# Side-chain replacements in a minibinder against Cx9C motif-containing protein 4

The target was the mitochondrial Cx9C motif-containing protein 4 from Hypocreales.

Target sequence: MTDQAQSPPKNDVDAKPACHPRACAIQDCLTRNNYNEAKCQDAVKALYECCNAFYERYGDDASTPSCPKPSLLRLKMKQQSEGR

Starting binder sequence: NSPRDVDIEFYRNVAEDKKFPKEIREKMAALLKQVLDLQSQYRKNPGSEEIRRRFIAKLQQGNRVLRKAIVELAQ

Predicted starting complex, target first:
Amino acid sequence: MTDQAQSPPKNDVDAKPACHPRACAIQDCLTRNNYNEAKCQDAVKALYECCNAFYERYGDDASTPSCPKPSLLRLKMKQQSEGR
Amino acid sequence: NSPRDVDIEFYRNVAEDKKFPKEIREKMAALLKQVLDLQSQYRKNPGSEEIRRRFIAKLQQGNRVLRKAIVELAQ
């Protein structure tokens, strides 16, 4: 009902490029944890959620360098939810 | 779902996107080539901490360049 609200946890969809702060957060997490990737999966999830919100707001024809294409995004989110 | 694969895809997207200045695109393309080469070496020798450290260092270098370039473009 209130899609106009910037209700995603951050204003990341409005960043330039869109979702870039979530990509930075992954990089920061990896650096902080000596590239122990298992500790950074929540940051990857946050990026994919931002990318999903980006495509919902602007359509699948939109693009940002921070996000995979919509079909790859769906595959990555499915893989993440299955944990395999 | 490797976080490193996210960085590699981001570098490729920036290197190929003409919205970014040519100097930045060329820098990212060079870094991408180096990262892919290190990834290939690591796949052949996955126990090598030396190759892993080089891979990580190159990703860190690329990430610093990218952050600066994006901040400057947003100005």

All structures and binding effects described here were predicted by computation, and none was measured.

## Contacts around target Pro65 and Gln27

The first variant combined Asn13Tyr and Asn63Thr. In the starting binder, Asn13 on helix 1 lay against target Pro65 and hydrogen-bonded to its backbone, while Asn63 on helix 3 bonded to target Gln27. The variant ranked worse and was set aside. It gave no reliable binding geometry, so the loss of either bond was only a possible explanation.

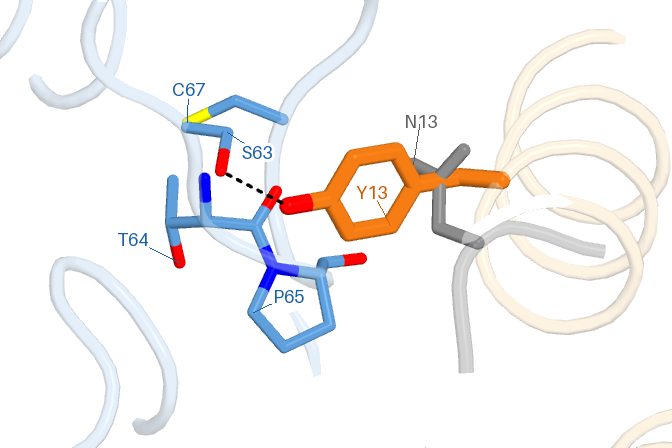
Asn13Tyr near target Pro65 and Cys67, with the old side chain in gray, the new one in orange and target residues in blue. Throughout, dashed lines are the polar contacts of just the one model drawn; a bond that most other predictions lack is treated as absent in the text.

Ile70Met altered a helix 3 residue that rested on target Pro17 and His20. This replacement was predicted to be helpful, and the variant became the parent sequence, the basis for further changes. Met70 kept both contacts and also reached target Pro65, probably because its longer, unbranched side chain could extend between the nonpolar rings. Binder Phe10 exchanged target Pro65 for Leu47, and binder Ala74 met target Lys16.

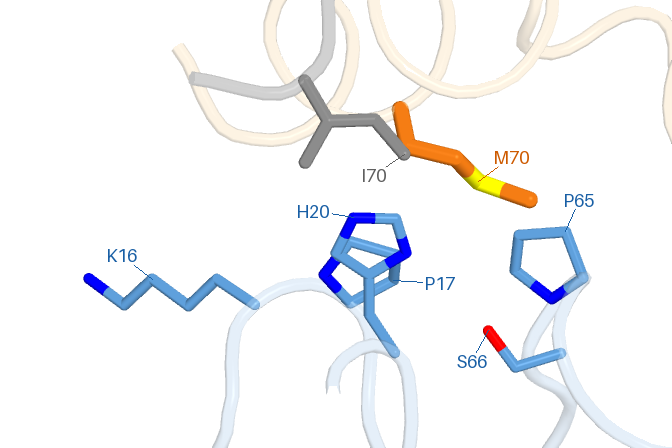
Ile70Met among target Pro17, His20 and Pro65.

Asn13Leu was next paired with Asn63Thr, removing the amides that bonded to the target's Pro65 backbone and Gln27. The pair ranked far worse than the parent sequence and could not be placed reliably on the target. Both Thr63 variants had therefore fared poorly, although neither separated its effect from that of position 13.

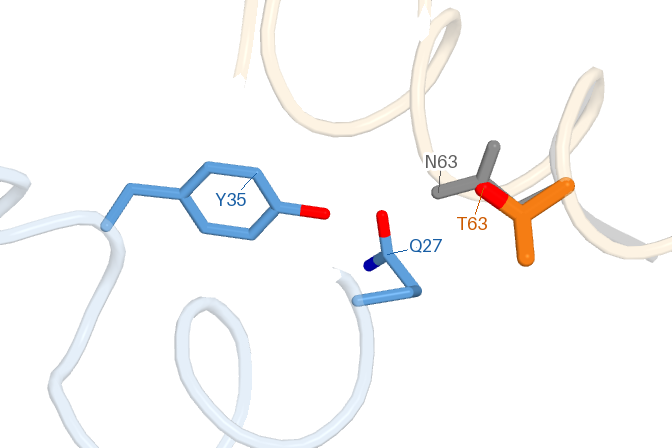
Asn63Thr, overlaid on the parent's pose, near target Gln27 and Tyr35.

## The N-terminus and helix 3

Asn1Val, Gln60Phe and Met70Gln were introduced together. Binder Asn1 had only grazed the target around Gln41 and Lys76, Gln60 had brushed target Tyr35, and Met70 had lain across target Pro17, His20 and Pro65. The result was expected to be a much weaker binder, and no dependable complex emerged. A polar amide may have suited the proline rings poorly, but the other replacements could also have been responsible.

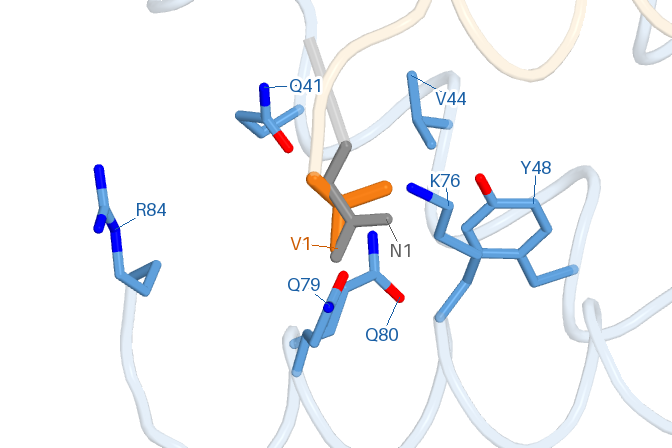
Asn1Val near target Gln41, Val44, Tyr48 and Lys76.

Arg67His changed a binder residue that lay against target Cys24, hydrogen-bonded to its backbone and formed a salt bridge with target Asp28. On its own, this replacement was predicted to be very harmful. The binding geometry became uncertain. Histidine is shorter than arginine and mostly uncharged, so it probably could not satisfy both the backbone carbonyl and the carboxylate.

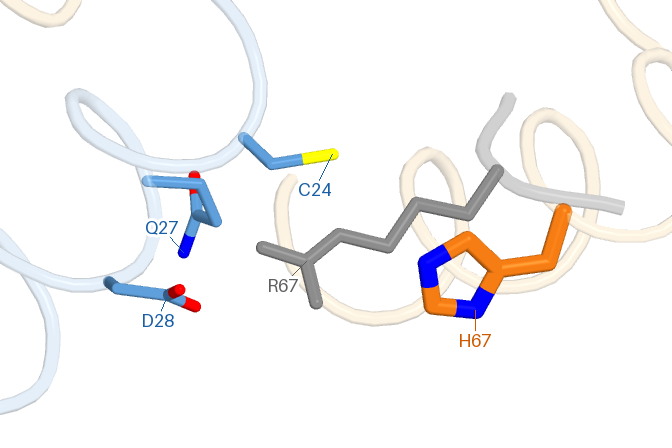
Arg67His, overlaid on the parent's pose, with target Cys24, Gln27 and Asp28.

Ser2Tyr replaced a hydrogen-bond partner of target Glu37, and the accompanying Met70Val shortened the side chain touching target Pro17, His20 and Pro65. This variant ranked far worse, with no trustworthy placement on the target. Valine may have lacked methionine's reach, or tyrosine may have crowded the N-terminus.

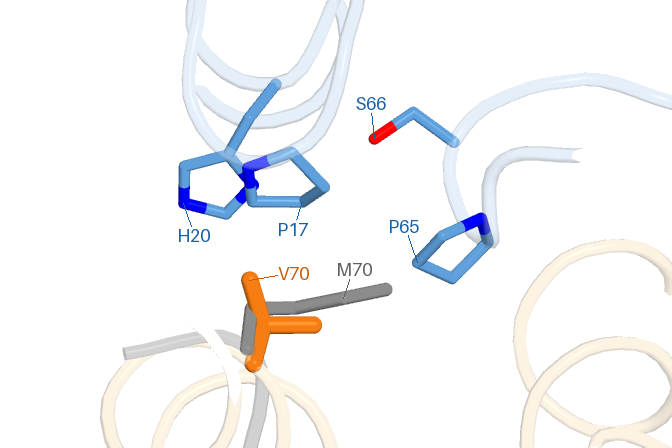
Met70Val beside target Pro17, His20 and Pro65.

## The surface from target Gln27 to Ser66

Another variant carried Asp7Lys, Phe10Leu and Met70Leu. In the parent sequence, Asp7 lightly touched target Gln27 and Leu30, Phe10 contacted target Ala23, Leu47 and Ser66, and Met70 covered target Pro17, His20 and Pro65. The combination was predicted to be harmless but offered no advantage, and it was not retained. Leu70 preserved methionine's contacts, Leu10 met target Ser66 and Cys67, and Lys7 lay along target Ile26 and Leu30 while bonding to Gln27. Binder Ser2 and Asn63 lost their hydrogen bonds, so gains and losses may have cancelled.

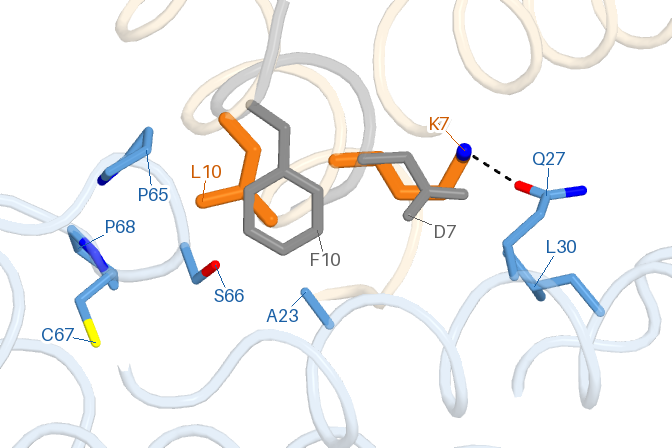
Phe10Leu and Asp7Lys with target Ala23, Gln27, Leu30, Ser66 and Cys67.

Asn63Leu exchanged the binder amide that bonded to target Gln27 for a hydrocarbon of similar size. The variant ranked worse. Leu63 still touched Gln27 but could not hydrogen-bond to it, and a new bond from binder Asn13 to the target's Cys67 backbone did not compensate. This suggested that position 63 needed polar pairing as well as shape.

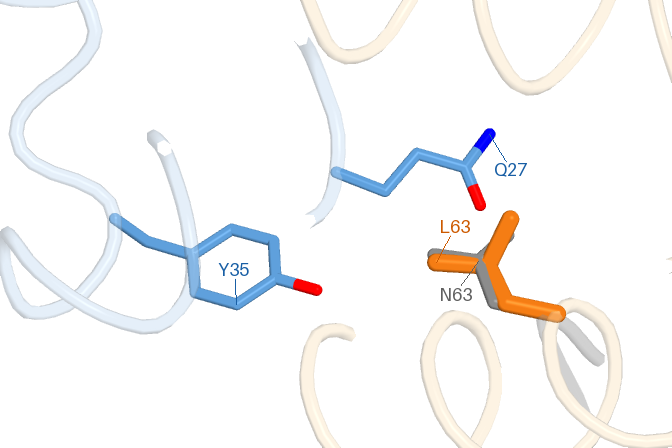
Asn63Leu next to target Gln27 and Tyr35.

Asn1Thr, Ile56Val and Arg67Leu together altered the binder's loosely engaged first residue, a contact with target Tyr35, and the link to target Cys24 and Asp28. A much weaker binder was predicted, and its position on the target was unresolved. Given the effect of Arg67His alone, the missing arginine was the likeliest cause, though it was not isolated here.

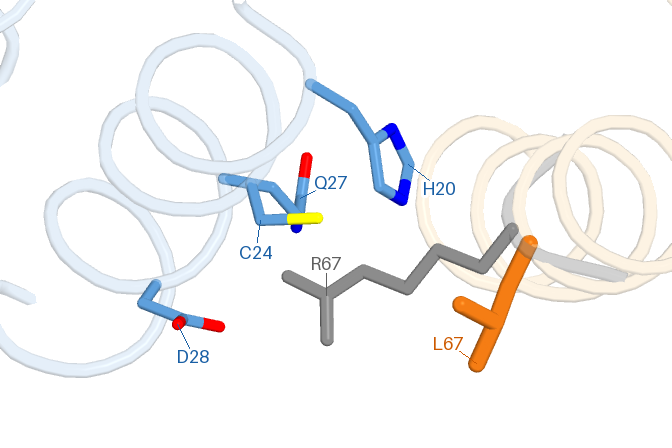
Arg67Leu, overlaid on the parent's pose, near target Cys24, Gln27 and Asp28.

Phe10Gln was combined with Leu66Phe. Binder Phe10 had rested against target Ala23, Leu47 and Ser66, whereas Leu66 on helix 3 had no consistent partner on the target. The variant ranked better and became the parent sequence. Gln10 hydrogen-bonded to the target's Ser66 backbone, and Phe66 reached target Pro65. Binder Asn1, Val6 and Glu9 also gained contacts with target Gln41, Tyr48 and Pro68, respectively. An amide suits exposed loop backbone and an aromatic ring suits proline, so either replacement or both may have helped.

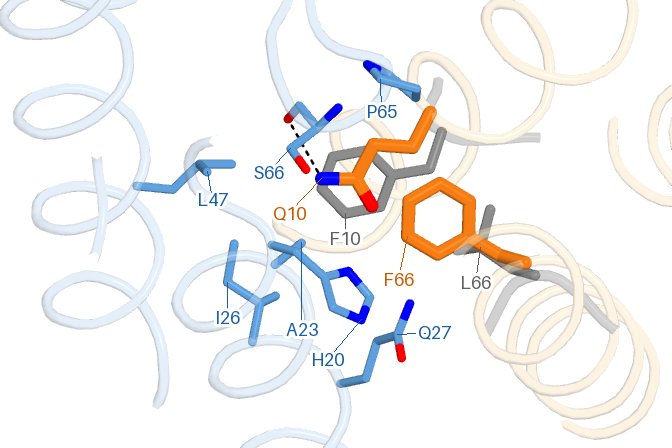
Phe10Gln and Leu66Phe with target His20, Ala23, Leu47, Pro65 and Ser66.

Asp7Trp, Asn13Val and Asn63Tyr followed. Binder Asp7 had skimmed target Ile26, Gln27 and Leu30, Asn13 had bonded to the backbone of target Pro65 and Cys67, and Asn63 had bonded to target Gln27. The set was predicted to be very harmful. Trp7 touched target Ala23 and Gln27, Val13 target Pro65, and Tyr63 target Cys24 and Gln27, all without hydrogen bonds. Binder Arg67 also lost its bond to target Cys24 and its salt bridge, perhaps displaced by the large rings.

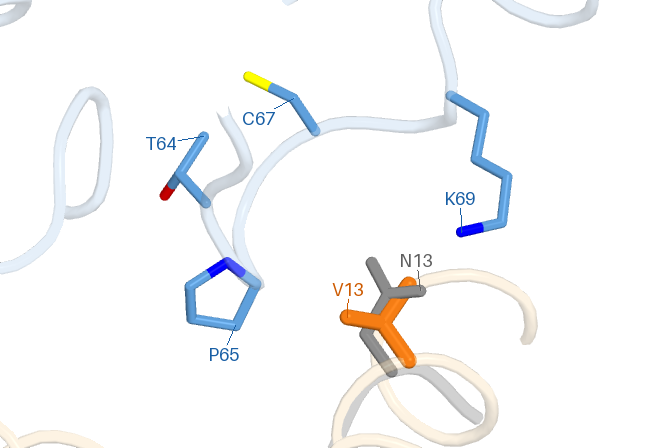
Asn13Val facing target Thr64, Pro65 and Cys67.

Gln10His and Asn13His replaced both binder amides that bonded to the target backbone from Pro65 to Cys67. This variant ranked far worse and yielded no credible arrangement of the complex. Histidine can form hydrogen bonds, but its rigid ring may have presented them at unsuitable angles at one or both positions.

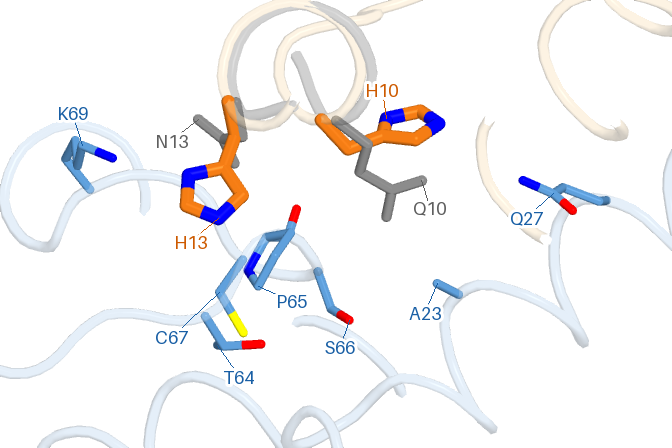
Asn13His and Gln10His, overlaid on the parent's pose, along target Pro65, Ser66 and Cys67.

## Helix 1 and the target loops around Tyr35 and Pro65

Arg4Ile, Asp17Glu and Lys19Arg were made together. Binder Arg4 had formed a salt bridge and a backbone hydrogen bond with target Glu37. In the loop after helix 1, Asp17 had no lasting target contact and Lys19 only brushed target Ser63. The variant was expected to be a stronger binder and was adopted as the parent sequence.

Ile4 gave up the salt bridge but kept the backbone bond and settled against target Leu30 and Tyr35, while Arg19 hydrogen-bonded to target Ser63. Binder Phe66 gained target His20 and Ala23, although Val6 and Glu9 lost contacts. Covering nonpolar surface may have outweighed an exposed charge pair, but no single replacement could be credited.

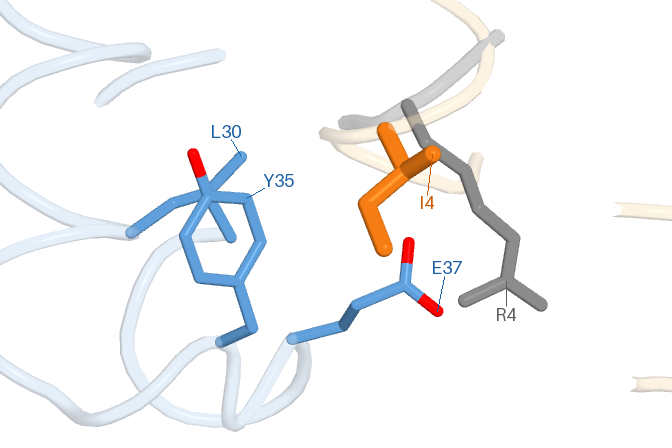
Arg4Ile beside target Leu30, Tyr35 and Glu37.

The next variant contained Ile4Ser, Asp7Thr and Val14Glu. Binder Ile4 had covered target Leu30, Tyr35 and Glu37, Asp7 had made glancing contacts around target Gln27, and Val14 had no stable target contact. It ranked far worse. Ser4 bonded to target Glu37 but left the nonpolar patch, Thr7 touched target Gln27, and binder Asn63 and Arg67 lost their bonds to that glutamine. These losses plausibly contributed, while any effect of Glu14 was not explained by target contacts.

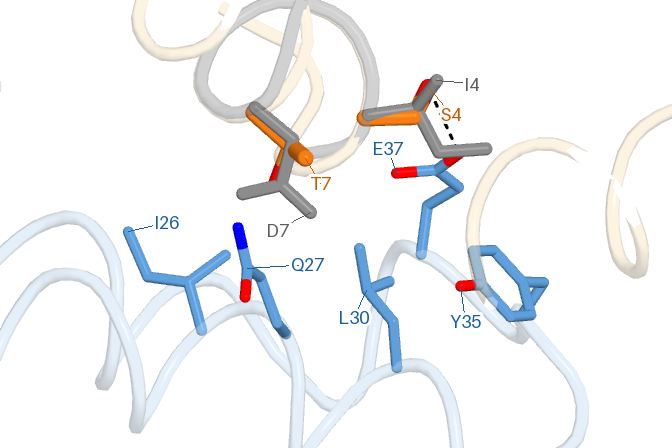
Ile4Ser and Asp7Thr with target Gln27, Leu30, Tyr35 and Glu37.

Val6Trp and Gln60Tyr enlarged two binder residues, the first seated on target Val44 and the second in marginal contact with target Thr31 and Tyr35. The pair was predicted to be very harmful. Trp6 met target Leu47 and Pro68 instead of Val44, and Tyr60 lay against target Thr31 and Tyr35, but binder Gln10 lost its hold on target Ser66. The bulky indole may have pushed helix 1 away from that loop.

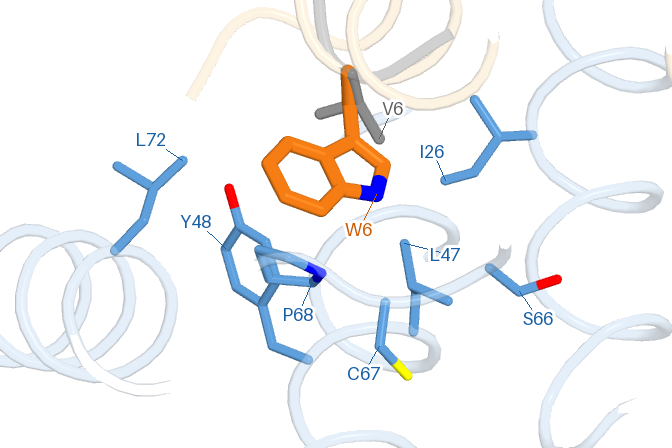
Val6Trp near target Leu47, Tyr48, Ser66 and Pro68.

Asn13Met removed the binder amide that bonded to the backbone of target Pro65 and Cys67. The variant ranked about the same as the parent sequence and was not carried forward. Met13 lay against both residues, so flexible nonpolar packing apparently made up for the hydrogen bonds. The earlier results at position 13 could therefore not be attributed simply to losing asparagine.

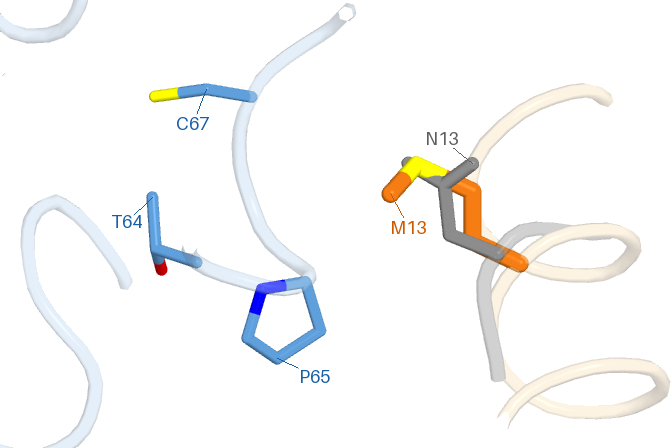
Asn13Met alongside target Thr64, Pro65 and Cys67.

## The interface as a whole

The best design carried Arg4Ile, Phe10Gln, Asp17Glu, Lys19Arg, Leu66Phe and Ile70Met. It ranked far better than the starting binder, and its interface was predicted with confidence.

Final binder sequence: NSPIDVDIEQYRNVAEEKRFPKEIREKMAALLKQVLDLQSQYRKNPGSEEIRRRFIAKLQQGNRVFRKAMVELAQ

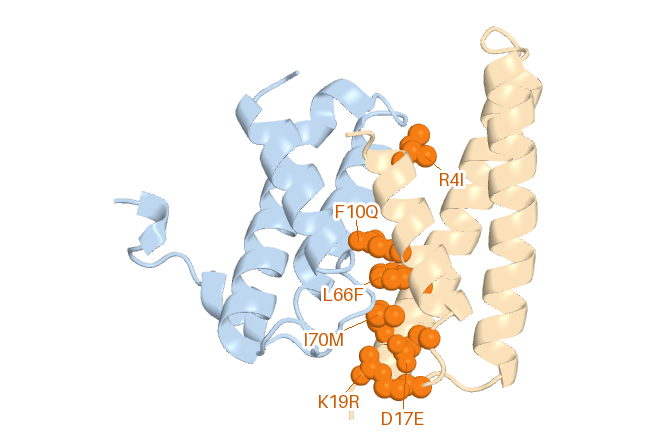
The final complex, with the target in pale blue, the binder in pale orange and side chains that differ from the start as orange spheres.

On binder helix 3, the predictions favored arginine at position 67, engaging target Cys24, Gln27 and Asp28, and a small hydrogen-bonding amide at 63, facing target Gln27. At 70 they favored methionine across target Pro17, His20 and Pro65, with leucine tolerated in one combination. These preferences were the best supported, since each rested on a single replacement.

Evidence from combined replacements favored a nonpolar residue at binder position 4 against target Leu30 and Tyr35, glutamine at 10 for the target's Ser66 backbone, phenylalanine at 66 near target His20 and Ala23, and possibly arginine at 19 for target Ser63. Position 13 accepted either asparagine or methionine. Binder Pro3, Phe20 and Arg52 also contacted the target but were never varied.

The predictions disfavored removing binder Arg67 or the Asn63 hydrogen bond. With less certainty, they also disfavored valine or glutamine at 70, serine at 4, paired histidines at 10 and 13, and large aromatic residues at 2, 6, 7, 60 or 63. Added bulk ranked poorly where it came at the expense of polar links to target Asp28 or the Ser66 backbone.